# Design review of a minibinder against a Myxococcia thioredoxin family protein

The target was a thioredoxin family protein from Myxococcia.

Target sequence: MAHTIDILFFDGCPHVERARRVVRLAIAWAGVAEPVAIREIRVADDGEARSRRFLGSPTVRVDDCDVDATGGRRDDFGIQCRIYETDGRLVPAPPVEWIVAALCRQVVRSCARP

Starting binder sequence: GSSAERIIERLIKVGVAWIEEAEETDDEDELGFDEENKEVLKDLGEEAEKGELTEEKAKKILKKIKDDDDMDDLLKPVRAVLMNN

A model of the two together, with the target as the first chain:
């Protein structure tokens, strides 16, 4: 089954390149046999952030599901930096492990209900 | 080869691709990798290209890498795979 990875960002976010890097690493780590389509989606303003449920830049989704399991409980959408917490550390892009888990279908819940 | 070795080879190839792409675009300063660490990573990449990279070779060569925050996104997964085998 083919996967789609979306990287959502705002123009000028200093952390989009890190998101690109961890996505590329996750694909390599997972070793998925199917093609992976990578889409970079620019979020232009707060209105679009609300309509796309964009919590900040960068956001990474695998098959329309945010790789951060806790993201579904948030509603602070906006043109803003997004900070992730892992292992007691704050990082400015999703950890590679979360993306690998999504590609290997270790994330059970669908995010099809926005 | 083990499945861990195949994962490590794929990760190392990504890291080498970053270095090569930065060299082609003259963006090496933006990548931020230490020069000695880039040489070590390229050495690992040569072994990976030949299909000769073992877990033992990877551990030995990776000991040469100095701490480099800019490489953590690559090195943390590689080390995690080595430790979980």
């Amino acid at each position: 089954m083919a996967h789609t990875i979306d990287i959502l960002f705002f123009d000028g976010c200093p952390h989009v390149e890190r998101a690109r890097r961890v996505v590329r690493l996750a694909i390599a780590w997972a070793g998925v046999a199917e093609p992976v389509a990578i889409r970079e989606i620019r979020v232009a303003d707060d209105g679009e952030a609300r309509s796309r449920r964009f919590l900040g830049s960068p956001t990474v989704r695998v098959d329309d599901c945010d790789v951060d399991a806790t993201g579904g409980r948030r509603d602070d959408f906006g043109i803003q930096c997004r900070i992730y917490e892992t292992d007691g550390r704050l990082v400015p892009a999703p950890p590679v492990e979360w993306i690998v888990a999504a590609l290997c279908r270790q994330v059970v819940r669908s995010c099809a209900r926005p | 080869g083990s499945s861990a070795e195949r994962i490590i080879e794929r990760l190392i190839k990504v890291g080498v691709a970053w270095i090569e792409e930065a060299e082609e675009t003259d963006d090496e300063d933006e990548l931020g990798f230490d020069e000695e660490n880039k040489e070590v990573l390229k050495d690992l990449g040569e072994e990976a290209e030949k299909g000769e990279l073992t877990e033992e070779k990877a551990k030995k060569i990776l000991k040469k890498i100095k701490d480099d925050d800019d490489m953590d996104d690559l090195l943390k997964p590689v080390r995690a795979v080595l430790m979980n085998n």

All structures and the effects of every replacement were computed, not measured.

Round 1. Arg10Tyr and Ala17Leu, both in the binder's first helix, made predicted affinity fall sharply. Arg10 had lain against target Ala28 and hydrogen-bonded to the backbone of Ala28 and Trp29, while Ala17 had only grazed target Arg24. The variant could not be placed reliably. Tyrosine may have failed to reproduce arginine's hydrogen bonds, or leucine may have crowded the interface. The starting design remained the incumbent.

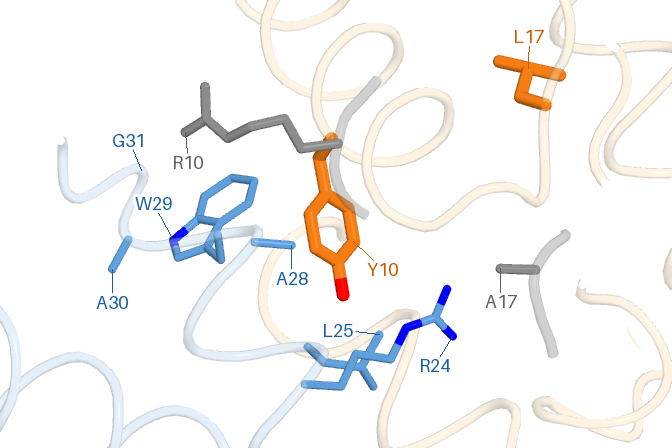
Arg10Tyr and Ala17Leu, with old side chains in gray, new ones in orange, and target residues, including Arg24, Ala28 and Trp29, in blue. Dashes in these pictures mark polar contacts in a single prediction; a bond that most other predictions lack is treated as absent in the text.

Round 2. Leu74Pro, in the fifth helix, gave a far poorer predicted binder and was dropped. Leu74 had made only slight contact with target Leu25, and no dependable complex emerged for the variant. Proline lacks a backbone amide hydrogen, so it may have distorted the helix here.

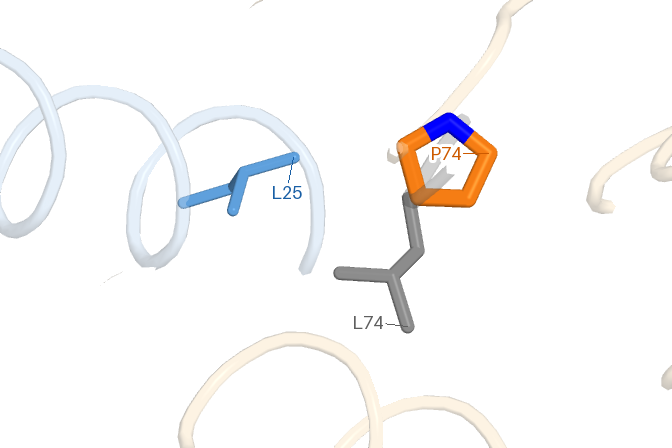
Leu74Pro beside target Leu25.

Round 3. With Glu21Asp and Asp73Ser, predicted binding was much weaker, and neither was kept. Glu21 in the first helix had formed a salt bridge with target Arg24, and Asp73 in the fifth another with target Arg18. Shortening one acid and removing the other could have disrupted both, although the variant's position was too uncertain to tell.

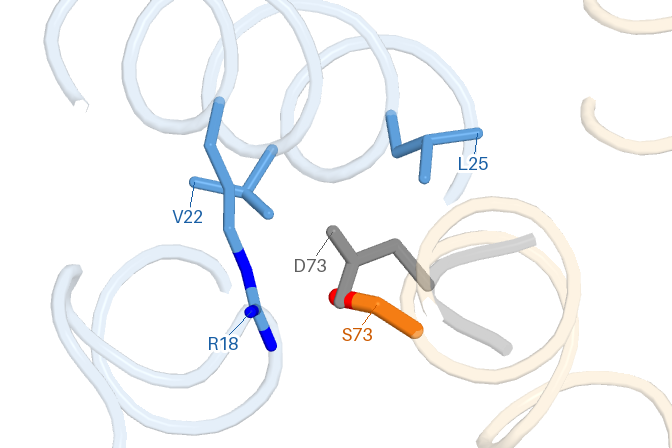
Asp73Ser laid onto the incumbent's pose, near target Arg18, Val22 and Leu25.

Round 4. Leu11Met raised predicted affinity, and this design became the incumbent. Like leucine, methionine rested against target Leu25 and Trp29 from the first helix, and binder Pro77 gained a contact with Leu25. The longer, more flexible side chain may have fitted this hydrophobic patch more comfortably.

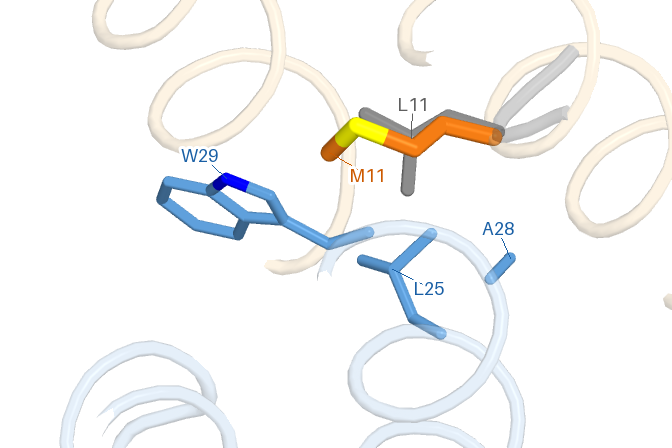
Leu11Met with target Leu25, Ala28 and Trp29.

Round 5. Arg6Leu was computed to be strongly unfavorable and was discarded. Arg6, early in the first helix, had no persistent target contact, and the variant had no well-defined placement. The contacts did not explain the loss.

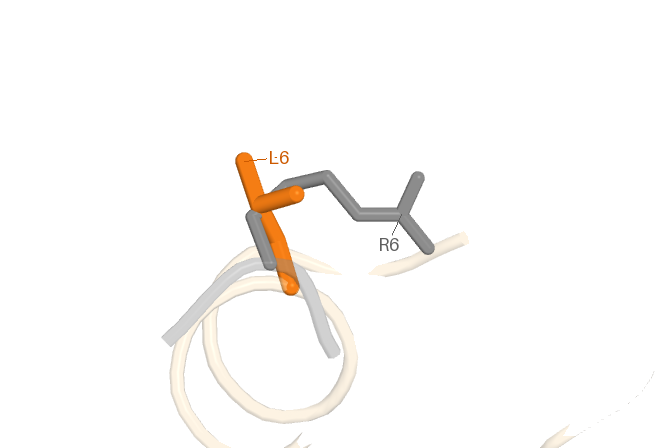
Arg6Leu, with no target residue near enough to draw.

Round 6. The design carrying Asp69Glu and Val81Leu, both in the fifth helix, was predicted to bind more tightly. Position 69 had no steady target contact before or after. Val81 had packed against target Trp29, which leucine only brushed, and binder Pro77 lost its contact with target Leu25. These changes did not account for the gain, and neither replacement could be credited alone. Both joined Met11 in the incumbent.

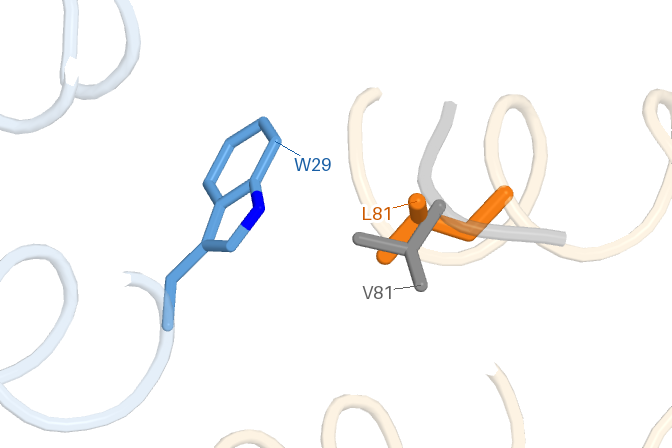
Val81Leu next to target Trp29.

Round 7. Predicted affinity fell steeply with Asp70Met, so the incumbent stood. This fifth-helix aspartate had no consistent partner on the target, and the variant's binding arrangement was unresolved. Losing negative charge near an arginine-rich surface might have mattered, but no contact established that.

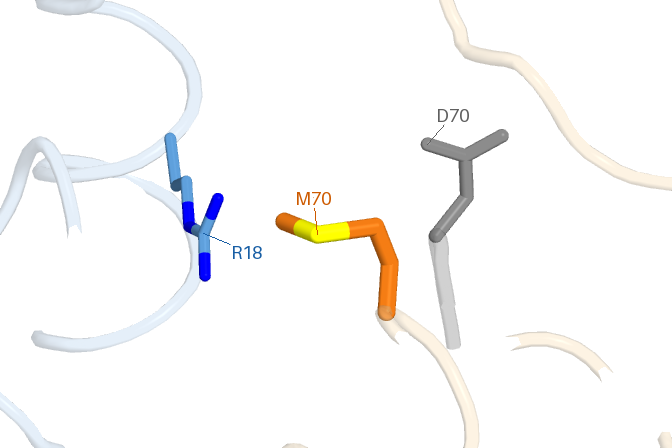
Asp70Met superimposed on the incumbent's pose, with target Arg18.

Round 8. Leu74Met and Asn85Gln produced a much poorer predicted binder and were set aside. In the incumbent, Leu74 sat against target Leu25, while the terminal Asn85 made no lasting contact. The variant gave no trustworthy complex. Altered packing at position 74 was a plausible cause, though it was not isolated.

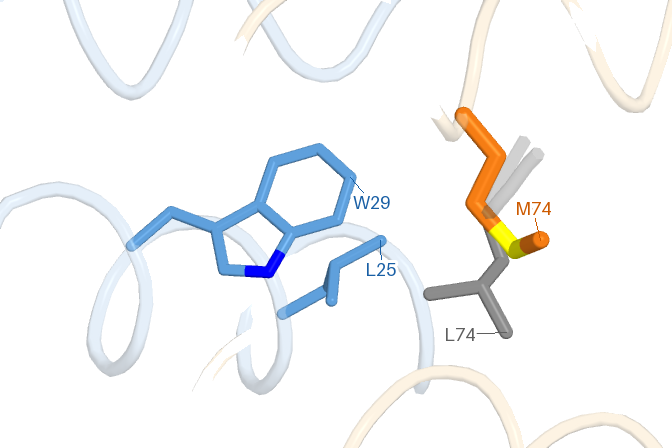
Leu74Met near target Leu25 and Trp29.

Round 9. Arg10Lys with Glu20Lys made predicted binding far weaker, and both were dropped. Glu20, in the first helix, had not regularly touched the target, and the new contacts were uncertain. Lysine kept Arg10's charge but lacked the guanidinium group suited to hydrogen bonding with the backbone of target Ala28 and Trp29. Reversing the charge at position 20 could also have contributed.

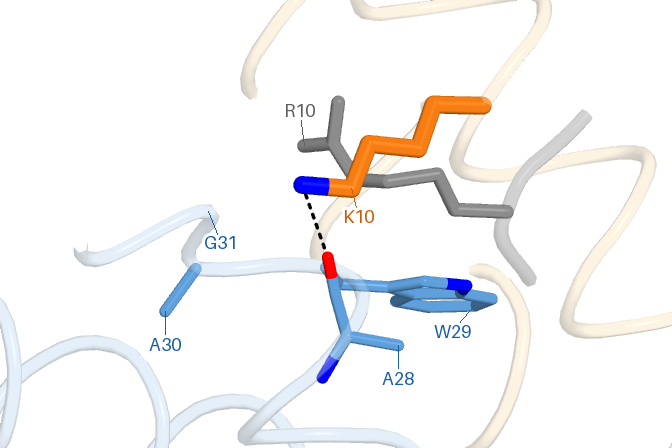
Arg10Lys beside target Ala28, Trp29, Ala30 and Gly31.

Round 10. Trp18Phe and Asp70Met were computed to be highly unfavorable and were not retained. Trp18 in the first helix had covered target Arg21 and Leu25, whereas the variant found no clear position. A smaller ring might cover less, but Asp70Met had already caused a large loss alone, leaving phenylalanine's effect unknown.

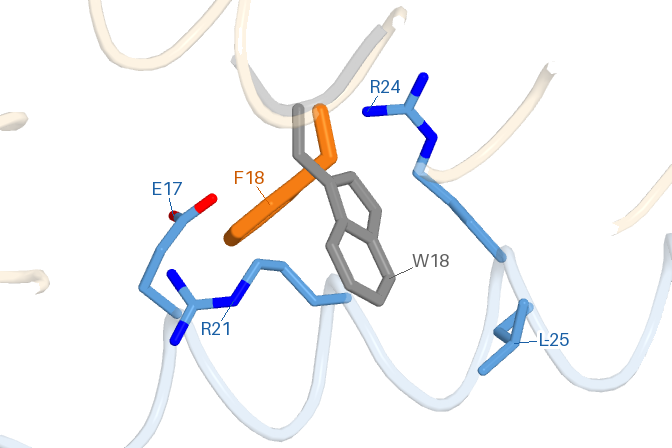
Trp18Phe overlaid on the incumbent's pose, with target Glu17, Arg21, Arg24 and Leu25.

Round 11. With Thr25Asp and Pro77Ala, the binder was predicted to bind much more weakly, and the incumbent stayed. Thr25 in the first helix had no stable target contact, while Pro77 in the fifth had leaned on target Trp29. That made the proline the likelier cause, though the paired replacements and an unreliable complex left the question open.

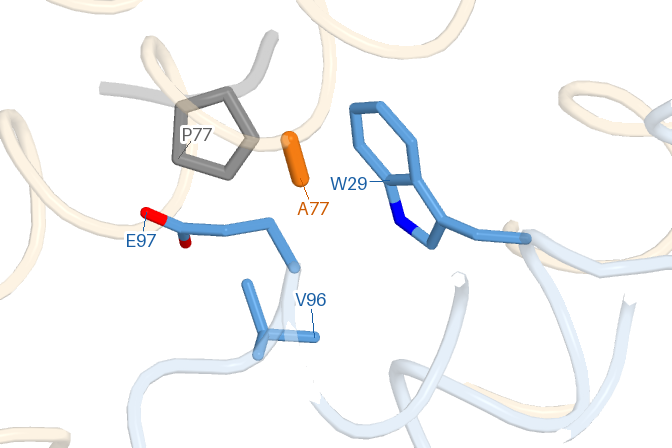
Pro77Ala near target Trp29, Val96 and Glu97.

Round 12. Pro77Ala alone also lowered predicted affinity greatly and was rejected. Alanine merely skimmed target Trp29 and Val96. Binder Val14 lost its packing with target Leu25, and binder Asp73 with target Val22, although binder Leu31 gained a backbone hydrogen bond to target Arg21. The proline ring apparently both packed against the tryptophan and helped seat the wider interface.

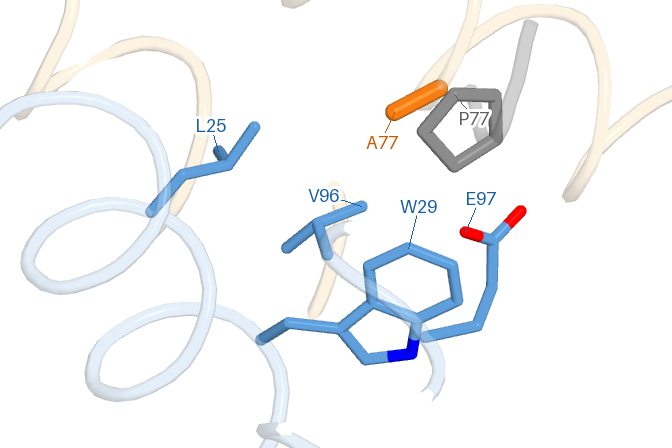
Pro77Ala with target Leu25, Trp29, Val96 and Glu97.

Round 13. Predicted binding was far weaker after Met11Phe and Asp73Asn, which were discarded. Met11 had contacted target Leu25 and Trp29, and Asp73 had paired with target Arg18 while resting on Val22. The new contacts could not be assigned. A rigid ring may have been too bulky at position 11, and neutral asparagine could not preserve the salt bridge.

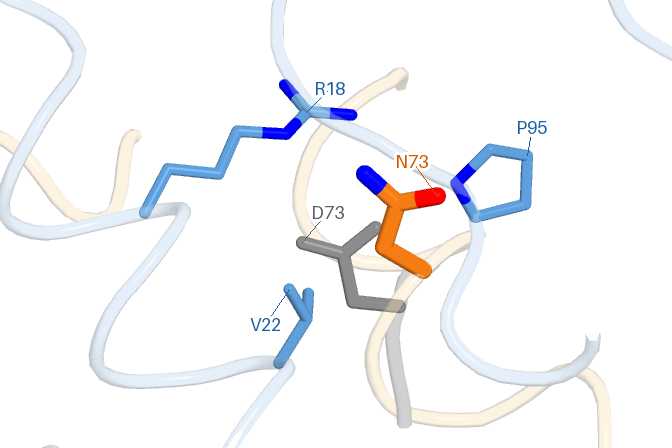
Asp73Asn beside target Arg18, Val22 and Pro95.

Round 14. Val14Met and Asp73Phe yielded a far poorer predicted binder, leaving the incumbent unchanged. Val14 in the first helix had nestled against target Arg24 and Leu25, and the variant had no convincing placement. Either larger side chain could have caused crowding, and phenylalanine also removed the charge that had paired with target Arg18.

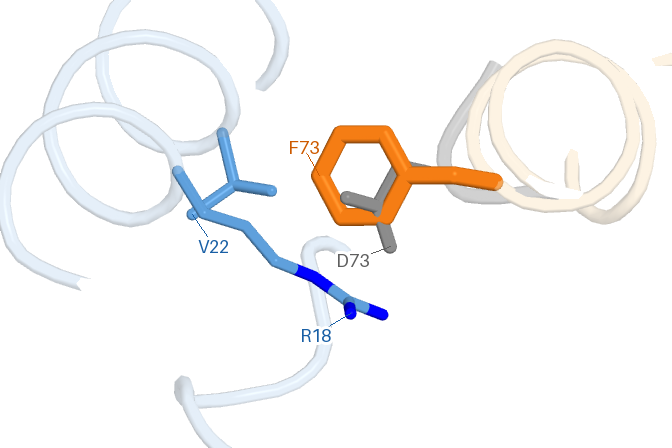
Asp73Phe laid onto the incumbent's pose, near target Arg18 and Val22.

Round 15. Asp29Glu left predicted affinity essentially unchanged and was not carried forward. Neither acid at this second-helix position made sustained contact with the target, consistent with a conservative replacement outside the interface.

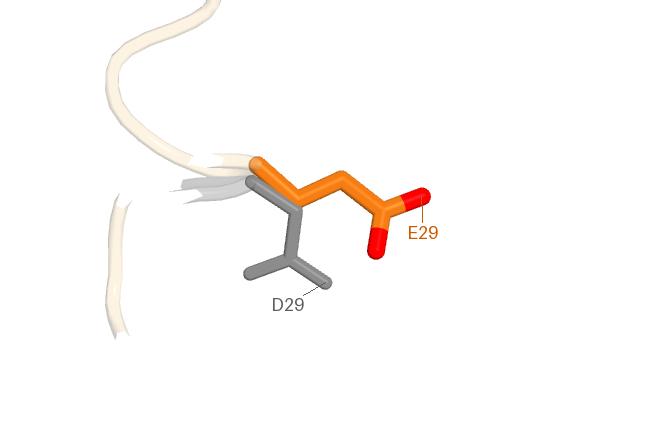
Asp29Glu, with no target residue close enough to show.

Round 16. Arg10Thr and Lys76Gln caused a large fall in predicted affinity and were dropped. Lys76 in the fifth helix had sat near the like-charged target Arg89, so glutamine might have eased repulsion. Threonine, however, was probably too short for Arg10's hydrogen bonds to the target backbone. The modelled complex was unreliable, and the two effects could not be separated.

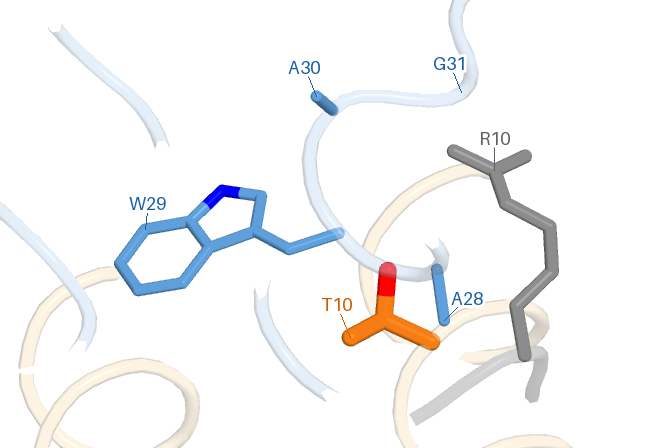
Arg10Thr superimposed on the incumbent's pose, with target Ala28, Trp29, Ala30 and Gly31.

Round 17. Trp18Asp weakened predicted binding and was not kept. Aspartate traded tryptophan's packing against target Arg21 and Leu25 for a salt bridge with target Arg24. Binder Glu21 lost its own bridge to that arginine, and binder Leu31 lost contact with target Arg21. The new ion pair thus seemed only to displace an existing one, at the cost of nonpolar coverage.

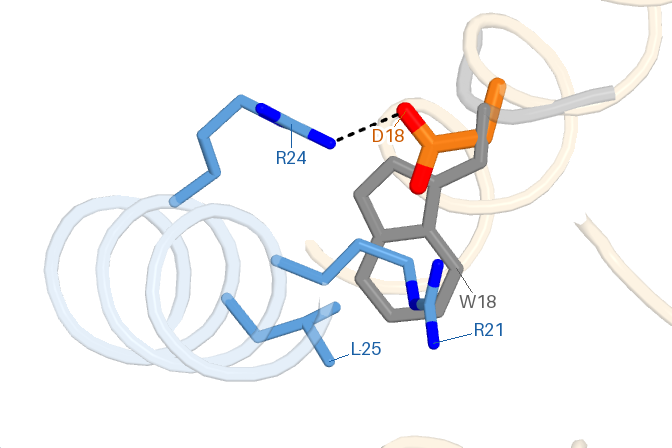
Trp18Asp among target Arg21, Arg24 and Leu25.

Round 18. Leu81Gln was computed to be very unfavorable and was rejected. Leucine had touched target Trp29 only lightly, yet with glutamine the binder could no longer be placed with confidence. Since valine and leucine had both been accommodated, this position appeared to prefer a nonpolar side chain.

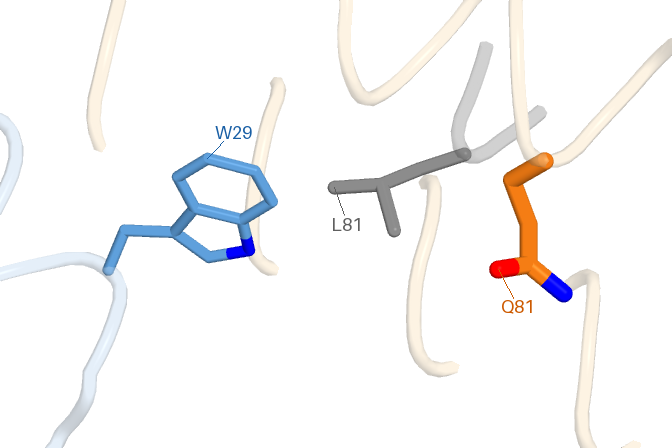
Leu81Gln next to target Trp29.

The best design was the incumbent from round 6, carrying Leu11Met, Asp69Glu and Val81Leu. Its predicted binding was far stronger than that of the starting design, and its interface was modelled with confidence.

Final binder sequence: GSSAERIIERMIKVGVAWIEEAEETDDEDELGFDEENKEVLKDLGEEAEKGELTEEKAKKILKKIKDDEDMDDLLKPVRALLMNN

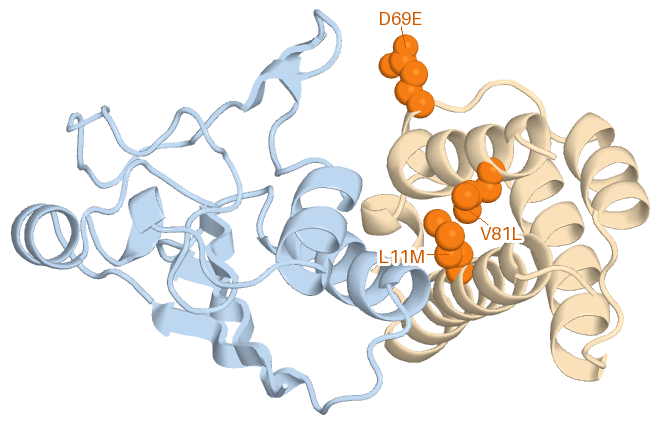
The final complex, with the target in pale blue, the binder in pale orange and side chains that differ from the start as orange spheres.

The predictions favored a binder that covered target Leu25 and Trp29 with nonpolar side chains from two helices. Binder Ile7, Met11 and Pro77 met Trp29, while binder Met11, Val14, Trp18 and Leu74 met Leu25. Single replacements supported methionine over leucine at position 11, tryptophan over aspartate at 18, leucine over proline at 74, proline over alanine at 77, and leucine over glutamine at 81.

Around that patch, the predictions favored keeping binder Arg10 for the backbone of target Ala28 and Trp29, Glu21 for target Arg24, and Asp73 for target Arg18. Every variant that altered these three was a much poorer predicted binder, although each carried a second replacement. The changes to avoid were those that put polar groups on the hydrophobic patch, removed Pro77 or gave up these polar partners. Arg6Leu and Asp70Met were also computed to be costly, so the absence of a steady contact did not make a position safe to change.